Side-chain swaps in a minibinder against a MarR family regulator

The target was a DNA-binding MarR family transcriptional regulator from Pseudoxanthomonas winnipegensis.

Target sequence: MDMKRALRNKKRDDRIDGLFAVERELRALLDRRLEPYGLTYSQYSLLRFINDPPVLESGAPAGPVHHGDIAHYFGFAPRTVTVAVNALVAKRLVQRTRSTVDGRTQELALSSKGQRVFAEATKAYDKTRTVFNALPRLHWTRLWDIIPNLLSEISNQGRMDTLKKSRE

Starting binder sequence: MKRLTDEEIFERSAPTIERLMRYHKNSPGFDGSGDDPFDLLADIAFHFTMERLEQELELEEEEEEEE

All structures and binding effects described here were computed predictions, not measurements.

Step 1. Ala45→Val enlarged a residue in the binder's second helix that had touched only target Glu23. The predicted consequence was stronger binding, and this design became the incumbent, the basis for further swaps. Valine kept that contact and also reached target Leu26, Arg27 and Tyr41, suggesting that its branched, nonpolar side chain filled space left empty by alanine.

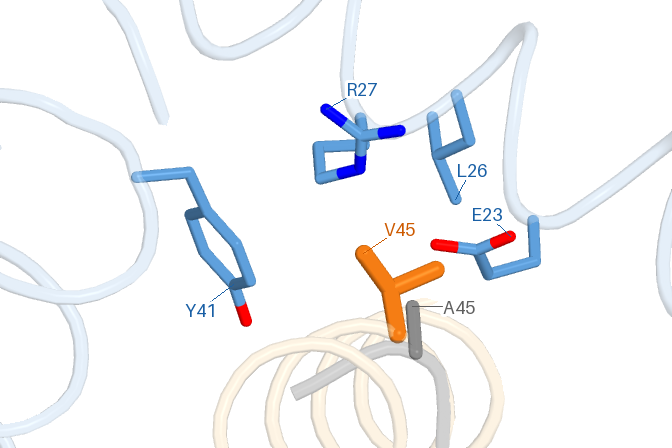
Ala45→Val, with the old side chain in gray, the new one in orange, and target Glu23, Leu26, Arg27 and Tyr41 in blue. The close-ups each come from a single predicted structure, whose polar contacts are dashed; the text counts only contacts that most of the models share.

Step 2. Pro37→Ser + Glu51→Met + Glu54→Gln altered helix 2. Pro37 had rested on target Trp140, Glu51 had grazed target Phe76, and Glu54 had hydrogen-bonded to target Thr80 and the Ala77 backbone. Through these swaps predicted affinity rose, and all were carried forward. Ser37 added a hydrogen bond to target Trp144, Gln54 kept glutamate's bonds while fitting against Ala77, and Met51 remained peripheral. The serine hydroxyl or the neutral amide may have helped, but neither was tested alone.

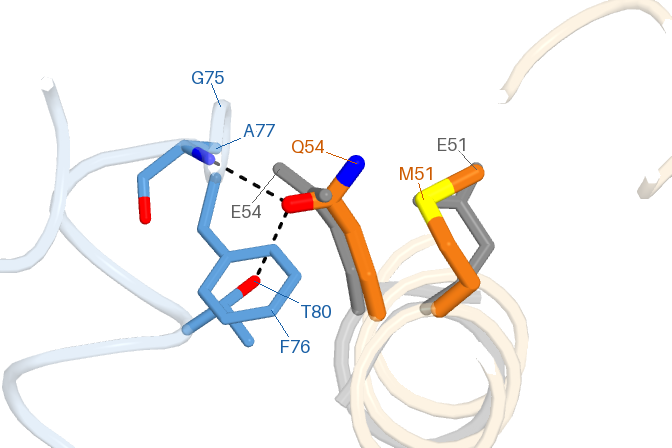
Glu54→Gln and Glu51→Met beside target Gly75, Phe76, Ala77 and Thr80.

Step 3. Asp39→Asn + Leu41→Met replaced a helix 2 aspartate bonded to target Tyr125 and Arg129, and a leucine lying against target Val22, Leu26, Trp140 and Trp144. The pair spared predicted affinity, and the incumbent stood. Asn39 kept only a hydrogen bond to Arg129, in place of a salt bridge, while Met41 met target Leu19, Val22, Glu23 and Leu143. The new contacts may have roughly balanced those given up.

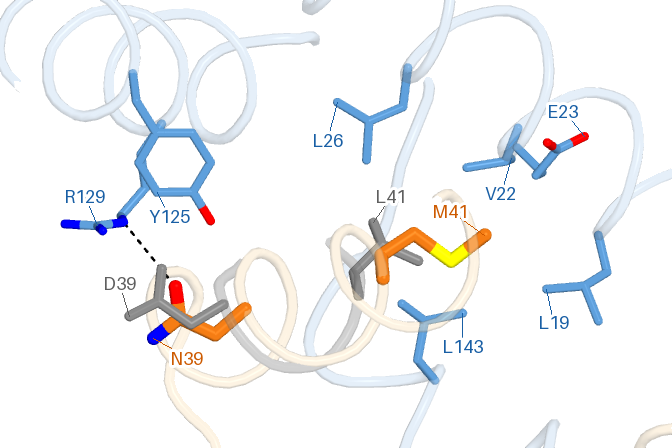
Leu41→Met and Asp39→Asn with target Leu19, Val22, Tyr125, Arg129 and Leu143.

Step 4. Asp6→Arg reversed a charge in helix 1, where aspartate had touched target Phe20, paired with Arg24 and sat near the like-charged Asp17. Computed affinity turned out essentially unchanged, and the swap was not kept. Arginine still touched Phe20 but paired with Asp17, apparently trading one salt bridge for another of similar worth.

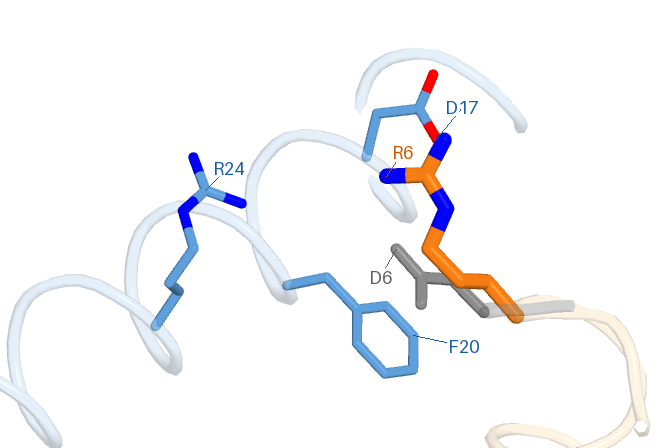
Asp6→Arg near target Asp17, Phe20 and Arg24.

Step 5. Glu18→Met replaced a helix 1 residue that had only brushed target Leu151. The swap was judged neutral for predicted binding and was set aside. Methionine settled against target Pro148 and Leu151, a reasonable nonpolar match, so the contacts did not explain the absence of a gain.

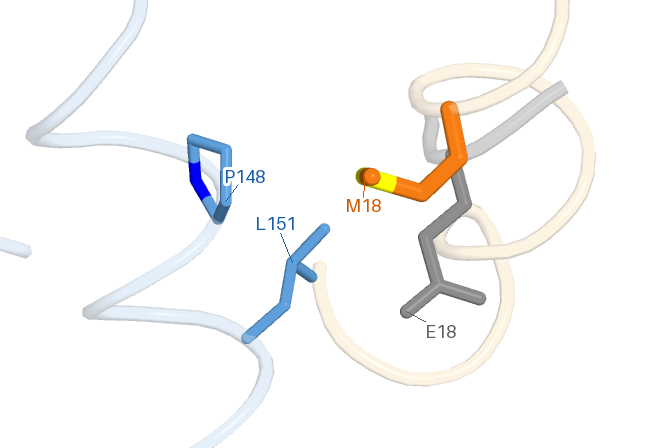
Glu18→Met beside target Pro148 and Leu151.

Step 6. Glu60→Asp shortened a side chain late in helix 2 that had scarcely reached target Arg79. This left modelled affinity as it was, and the incumbent remained. Aspartate had no persistent partner on the target, and losing so marginal a contact probably cost little.

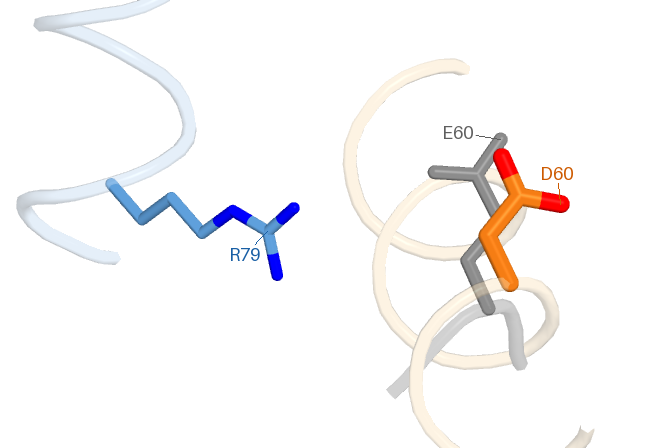
Glu60→Asp with target Arg79.

Step 7. Asp43→Glu + Leu57→Phe enlarged two helix 2 residues. Asp43 had formed a salt bridge with target Arg48, hydrogen-bonded to Tyr73 and touched Phe74; Leu57 had contacted target Arg79, Thr80 and Val83. The predicted result was preserved binding, and neither swap was adopted. Glu43 lost Arg48 and Phe57 lost Arg79, but both kept their other partners. Gains elsewhere, including a salt bridge from binder Asp35 to target Arg129, may have compensated.

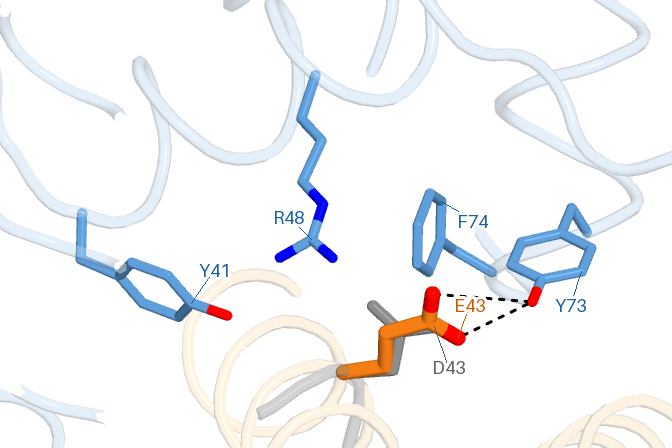
Asp43→Glu among target Tyr41, Arg48, Tyr73 and Phe74.

Step 8. Ala42→Ser added a hydroxyl in helix 2, where alanine had touched target Tyr125 and bonded through its backbone to target Tyr41. With this modification predicted affinity held steady, and the incumbent stayed. Serine gained a hydrogen bond to Tyr125, which perhaps only repaid the cost of taking the hydroxyl out of water.

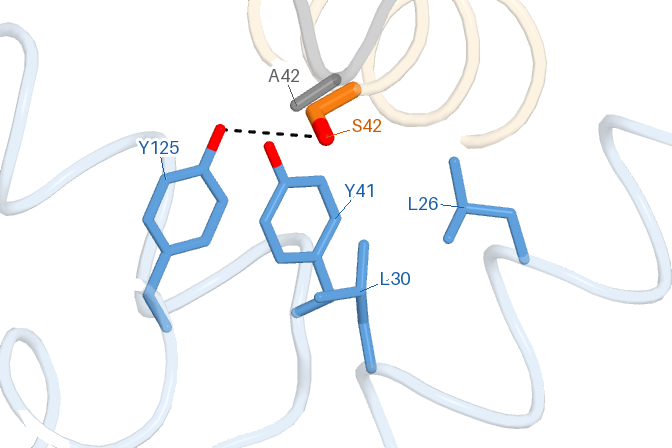
Ala42→Ser with target Leu26, Leu30, Tyr41 and Tyr125.

Step 9. Met21→Val + Ala42→Ser + Phe48→Leu combined the same serine with a smaller side chain in each helix. Met21 had lain against target Trp144, Ile147 and Pro148, and Phe48 against target Leu19, Phe20 and Glu23. The combination left computed affinity intact but was not retained. Val21 reached only Trp144, Leu48 lost Leu19, and Ser42 again bonded to target Tyr125. Since the serine alone had been neutral, the trimmed contacts seemed dispensable.

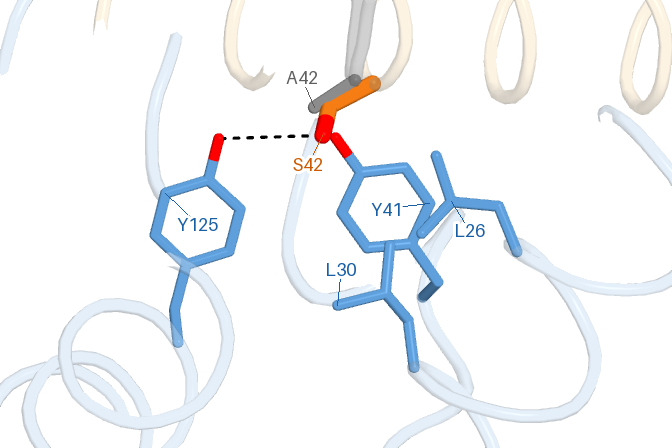
The Ala42→Ser component, with target Leu26, Leu30, Tyr41 and Tyr125.

Step 10. Ala14→Ile + Leu53→Phe added nonpolar bulk to both helices. Ala14 had hardly reached target Leu151, and Leu53 had touched target Thr80. Predicted affinity turned out higher, making this design the incumbent. Ile14 rested on Leu151, and Phe53 spanned target Thr80 and Val83; elsewhere, binder His24 met target Trp144 and binder Asp35 paired with target Arg129. Fuller coverage of nonpolar surface was a plausible cause, although the contribution of each swap was unresolved.

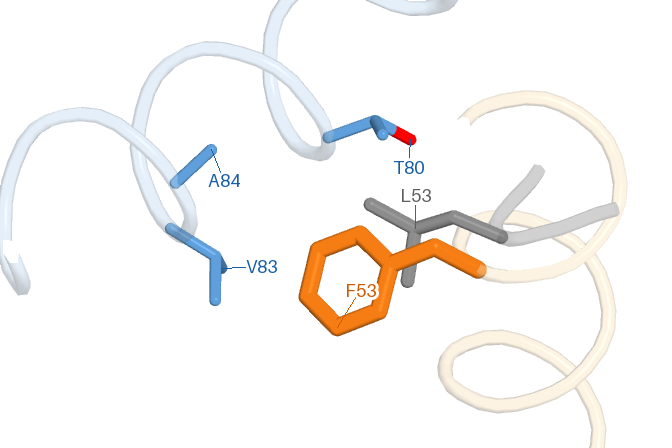
Leu53→Phe beside target Thr80, Val83 and Ala84.

Step 11. Tyr23→Leu + Val45→Gly changed a helix 1 tyrosine lying against target Pro54, Leu56, Glu57 and Tyr73, and the valine contacting target Glu23, Leu26, Arg27 and Tyr41. The pair counted as a loss for predicted binding and was discarded. Leu23 retained only Glu57 and Tyr73, while Gly45 barely met the target. Glycine probably reopened the space filled in step 1 and may have loosened the helix, though removal of the tyrosine ring could also have mattered.

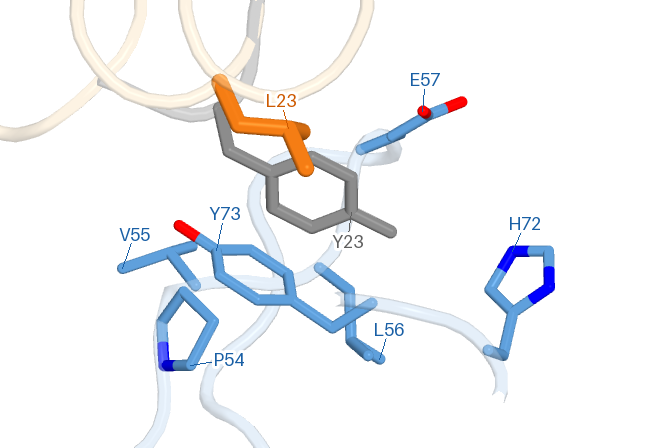
Tyr23→Leu with target Pro54, Val55, Leu56, Glu57, His72 and Tyr73.

Step 12. Phe30→Leu + Glu61→Met replaced a binder loop residue touching target Trp144 and a helix 2 residue salt-bridged to target Arg79. These swaps weakened modelled affinity and were dropped. Leu30 made no lasting contact, Met61 touched Arg79 without pairing charges, and binder Met21 also slipped off Trp144. Either the reduced cover on the tryptophan or the missing salt bridge could have been responsible.

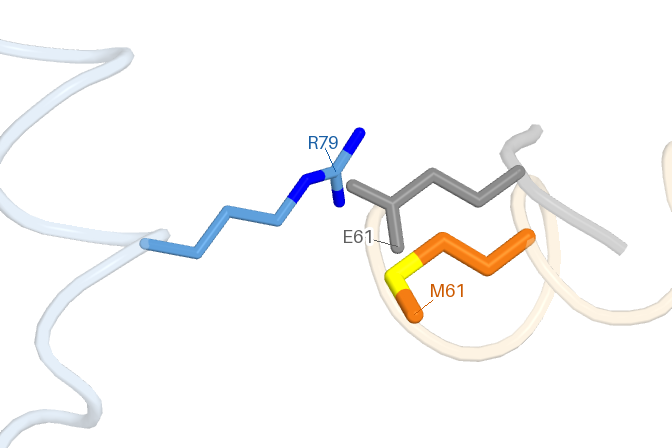
Glu61→Met beside target Arg79.

Step 13. Thr16→Gln + Phe38→Gln + Phe46→Trp involved both helices. Thr16 had touched target Phe74; Phe38 had sat among target Leu26, Tyr125, Thr128, Arg129 and Phe132; and Phe46 had met target Ser42, Ser45, Leu46, Phe74 and Phe76. The predicted consequence was far weaker binding, and the incumbent stood. Both glutamines gained hydrogen bonds, but Gln38 lost Leu26 and Trp46 lost Phe76. A polar amide probably suited the largely nonpolar pocket around position 38 poorly, and tryptophan may have been too bulky, but neither effect was isolated.

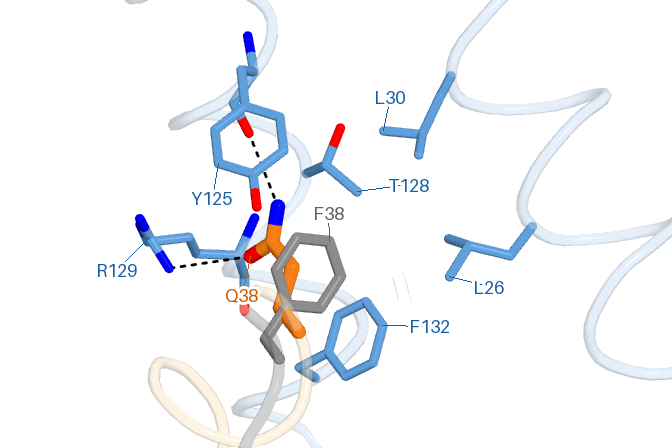
Phe38→Gln among target Leu26, Leu30, Tyr125, Thr128, Arg129 and Phe132.

Step 14. Asp6→Val removed the charge from a helix 1 residue that, in this incumbent, touched only target Phe20. Through this swap predicted affinity stayed level, and aspartate was retained. Valine touched Phe20 too, as arginine had, suggesting that this contact depended little on side-chain chemistry.

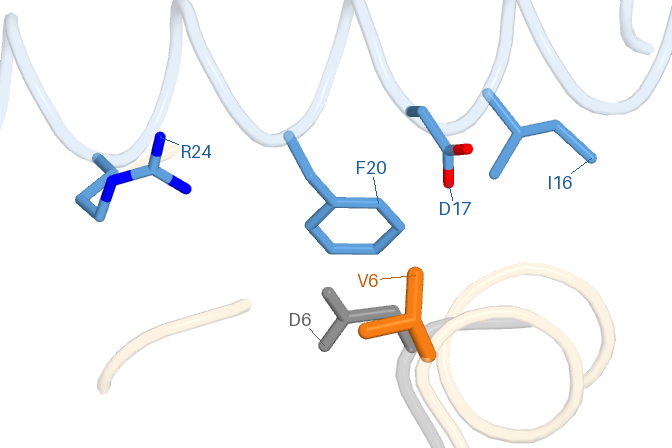
Asp6→Val near target Ile16, Asp17, Phe20 and Arg24.

Step 15. Arg22→Asn + Ser37→Met + Leu40→Asn fell on either side of the binder's loop. Arg22 had paired with target Glu57, Ser37 had hydrogen-bonded to target Trp144 and the Trp140 backbone, and Leu40 had leaned on Trp144. The swaps compromised predicted affinity and were rejected. Asn22 lost steady contact, Met37 touched both tryptophans without hydrogen bonds, and Asn40 stayed against Trp144. The lost polar interactions were a likely cause, along with binder Tyr23 parting from target Glu57 and Tyr73.

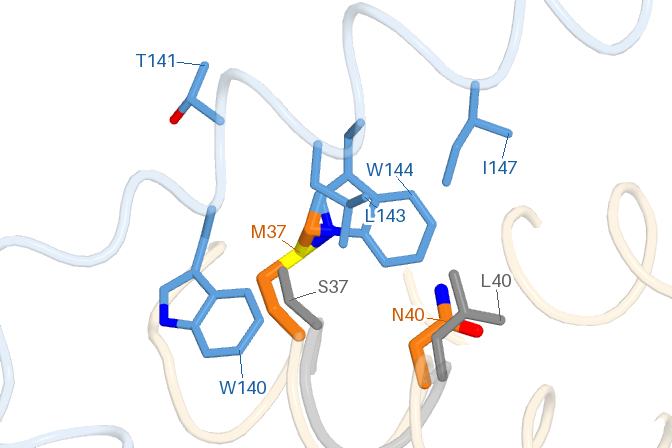
Ser37→Met and Leu40→Asn with target Trp140, Thr141, Leu143, Trp144 and Ile147.

Step 16. Phe10→Leu + Asp43→Asn changed a helix 1 ring surrounded by target Ile16, Leu19, Phe20, Leu150, Leu151 and Ile154, and the aspartate hydrogen-bonded to target Tyr73. Computed affinity came out about the same, leaving the incumbent in place. Leu10 kept all those neighbours except Leu150, whereas Asn43 only skimmed the target. Leucine apparently served this hydrophobic patch adequately, and the hydrogen bond seemed to contribute little.

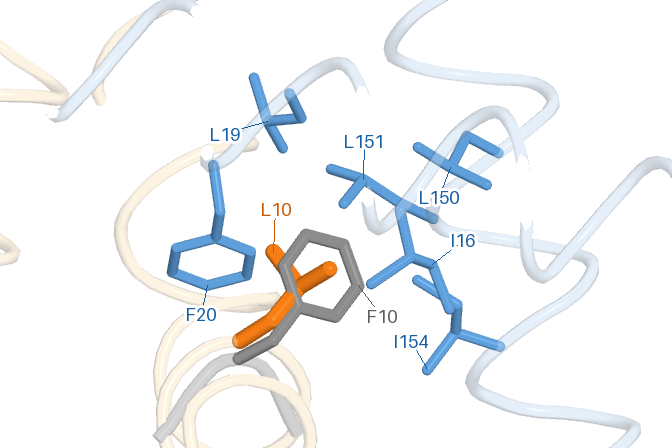
Phe10→Leu among target Ile16, Leu19, Phe20, Leu150, Leu151 and Ile154.

Step 17. Glu18→Val + Met21→Phe + Gln54→Tyr again involved both helices. Glu18 had touched target Leu151, Met21 had contacted target Trp144, Ile147 and Pro148, and Gln54 had hydrogen-bonded to target Ala77 and Thr80. The set ranked as a heavy loss for predicted binding and was not kept. Val18 and Phe21 retained the same partners, but Tyr54 lost the hydrogen bonds, and binder Phe10 and Ile14 came away from Leu151. The missing bonds, a disturbed helix 1, or both may have accounted for the drop.

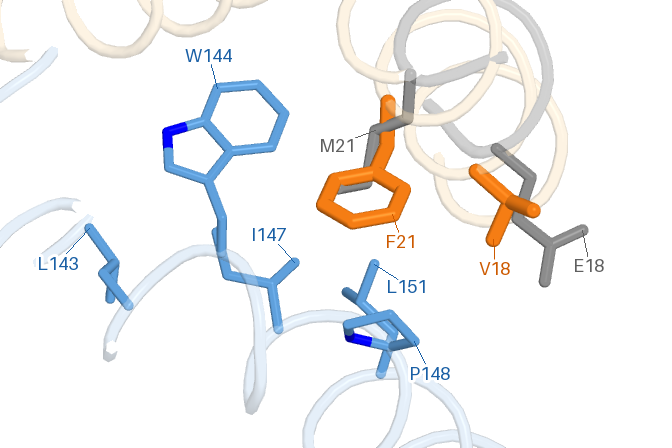
Met21→Phe and Glu18→Val with target Leu143, Trp144, Ile147, Pro148 and Leu151.

Step 18. Phe38→Leu + Gln54→Phe replaced the helix 2 ring seated by target Tyr125 and Phe132, and the amide bonded to target Ala77 and Thr80. The pair greatly weakened modelled affinity and was discarded. Leu38 kept every neighbour, though with less bulk, while Phe54 touched target Arg79 and Thr80 without hydrogen bonding. Together with step 17, this suggested a need for a polar group at position 54, although the ring at 38 had also been absent in step 13.

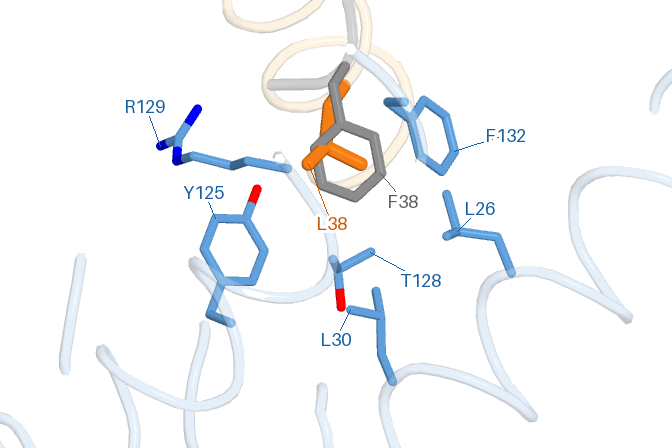
Phe38→Leu among target Leu26, Leu30, Tyr125, Thr128, Arg129 and Phe132.

The best design was the incumbent from step 10, predicted to bind far better than the start and with a confidently modelled interface. It carried Ala14→Ile + Pro37→Ser + Ala45→Val + Glu51→Met + Leu53→Phe + Glu54→Gln.

Final binder sequence: MKRLTDEEIFERSIPTIERLMRYHKNSPGFDGSGDDSFDLLADIVFHFTMMRFQQELELEEEEEEEE

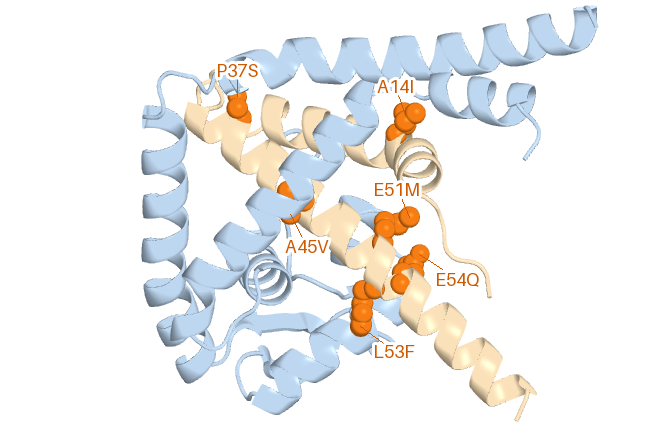
The final complex, with the target in pale blue, the binder in pale orange and side chains differing from the start as orange spheres.

Overall, the predictions favored a binder that covered the target's nonpolar patches while keeping selected polar bonds. The clearest preference, shown by a lone swap, was for valine over alanine at binder position 45, against target Leu26 and Tyr41. Grouped swaps supported large nonpolar residues at 14 and 53, facing target Leu151 and Val83, and retention of the binder's aromatic Tyr23, Phe30, Phe38 and Phe46. They also favored a small hydroxyl at 37 for target Trp140 and Trp144, glutamine at 54 for target Ala77 and Thr80, and charges at 22 and 61 complementary to target Glu57 and Arg79.

Binder position 6 tolerated varied chemistry, 10, 21 and 48 accepted smaller nonpolar residues, and extra contacts at 18 or 42 brought no predicted gain. The changes to avoid, each seen only in combination, were glycine at 45, methionine at 37, asparagine at 40, loss of the rings at 23 and 30 or the charges at 22 and 61, and above all the sets that replaced Phe38 or put an aromatic ring at 54.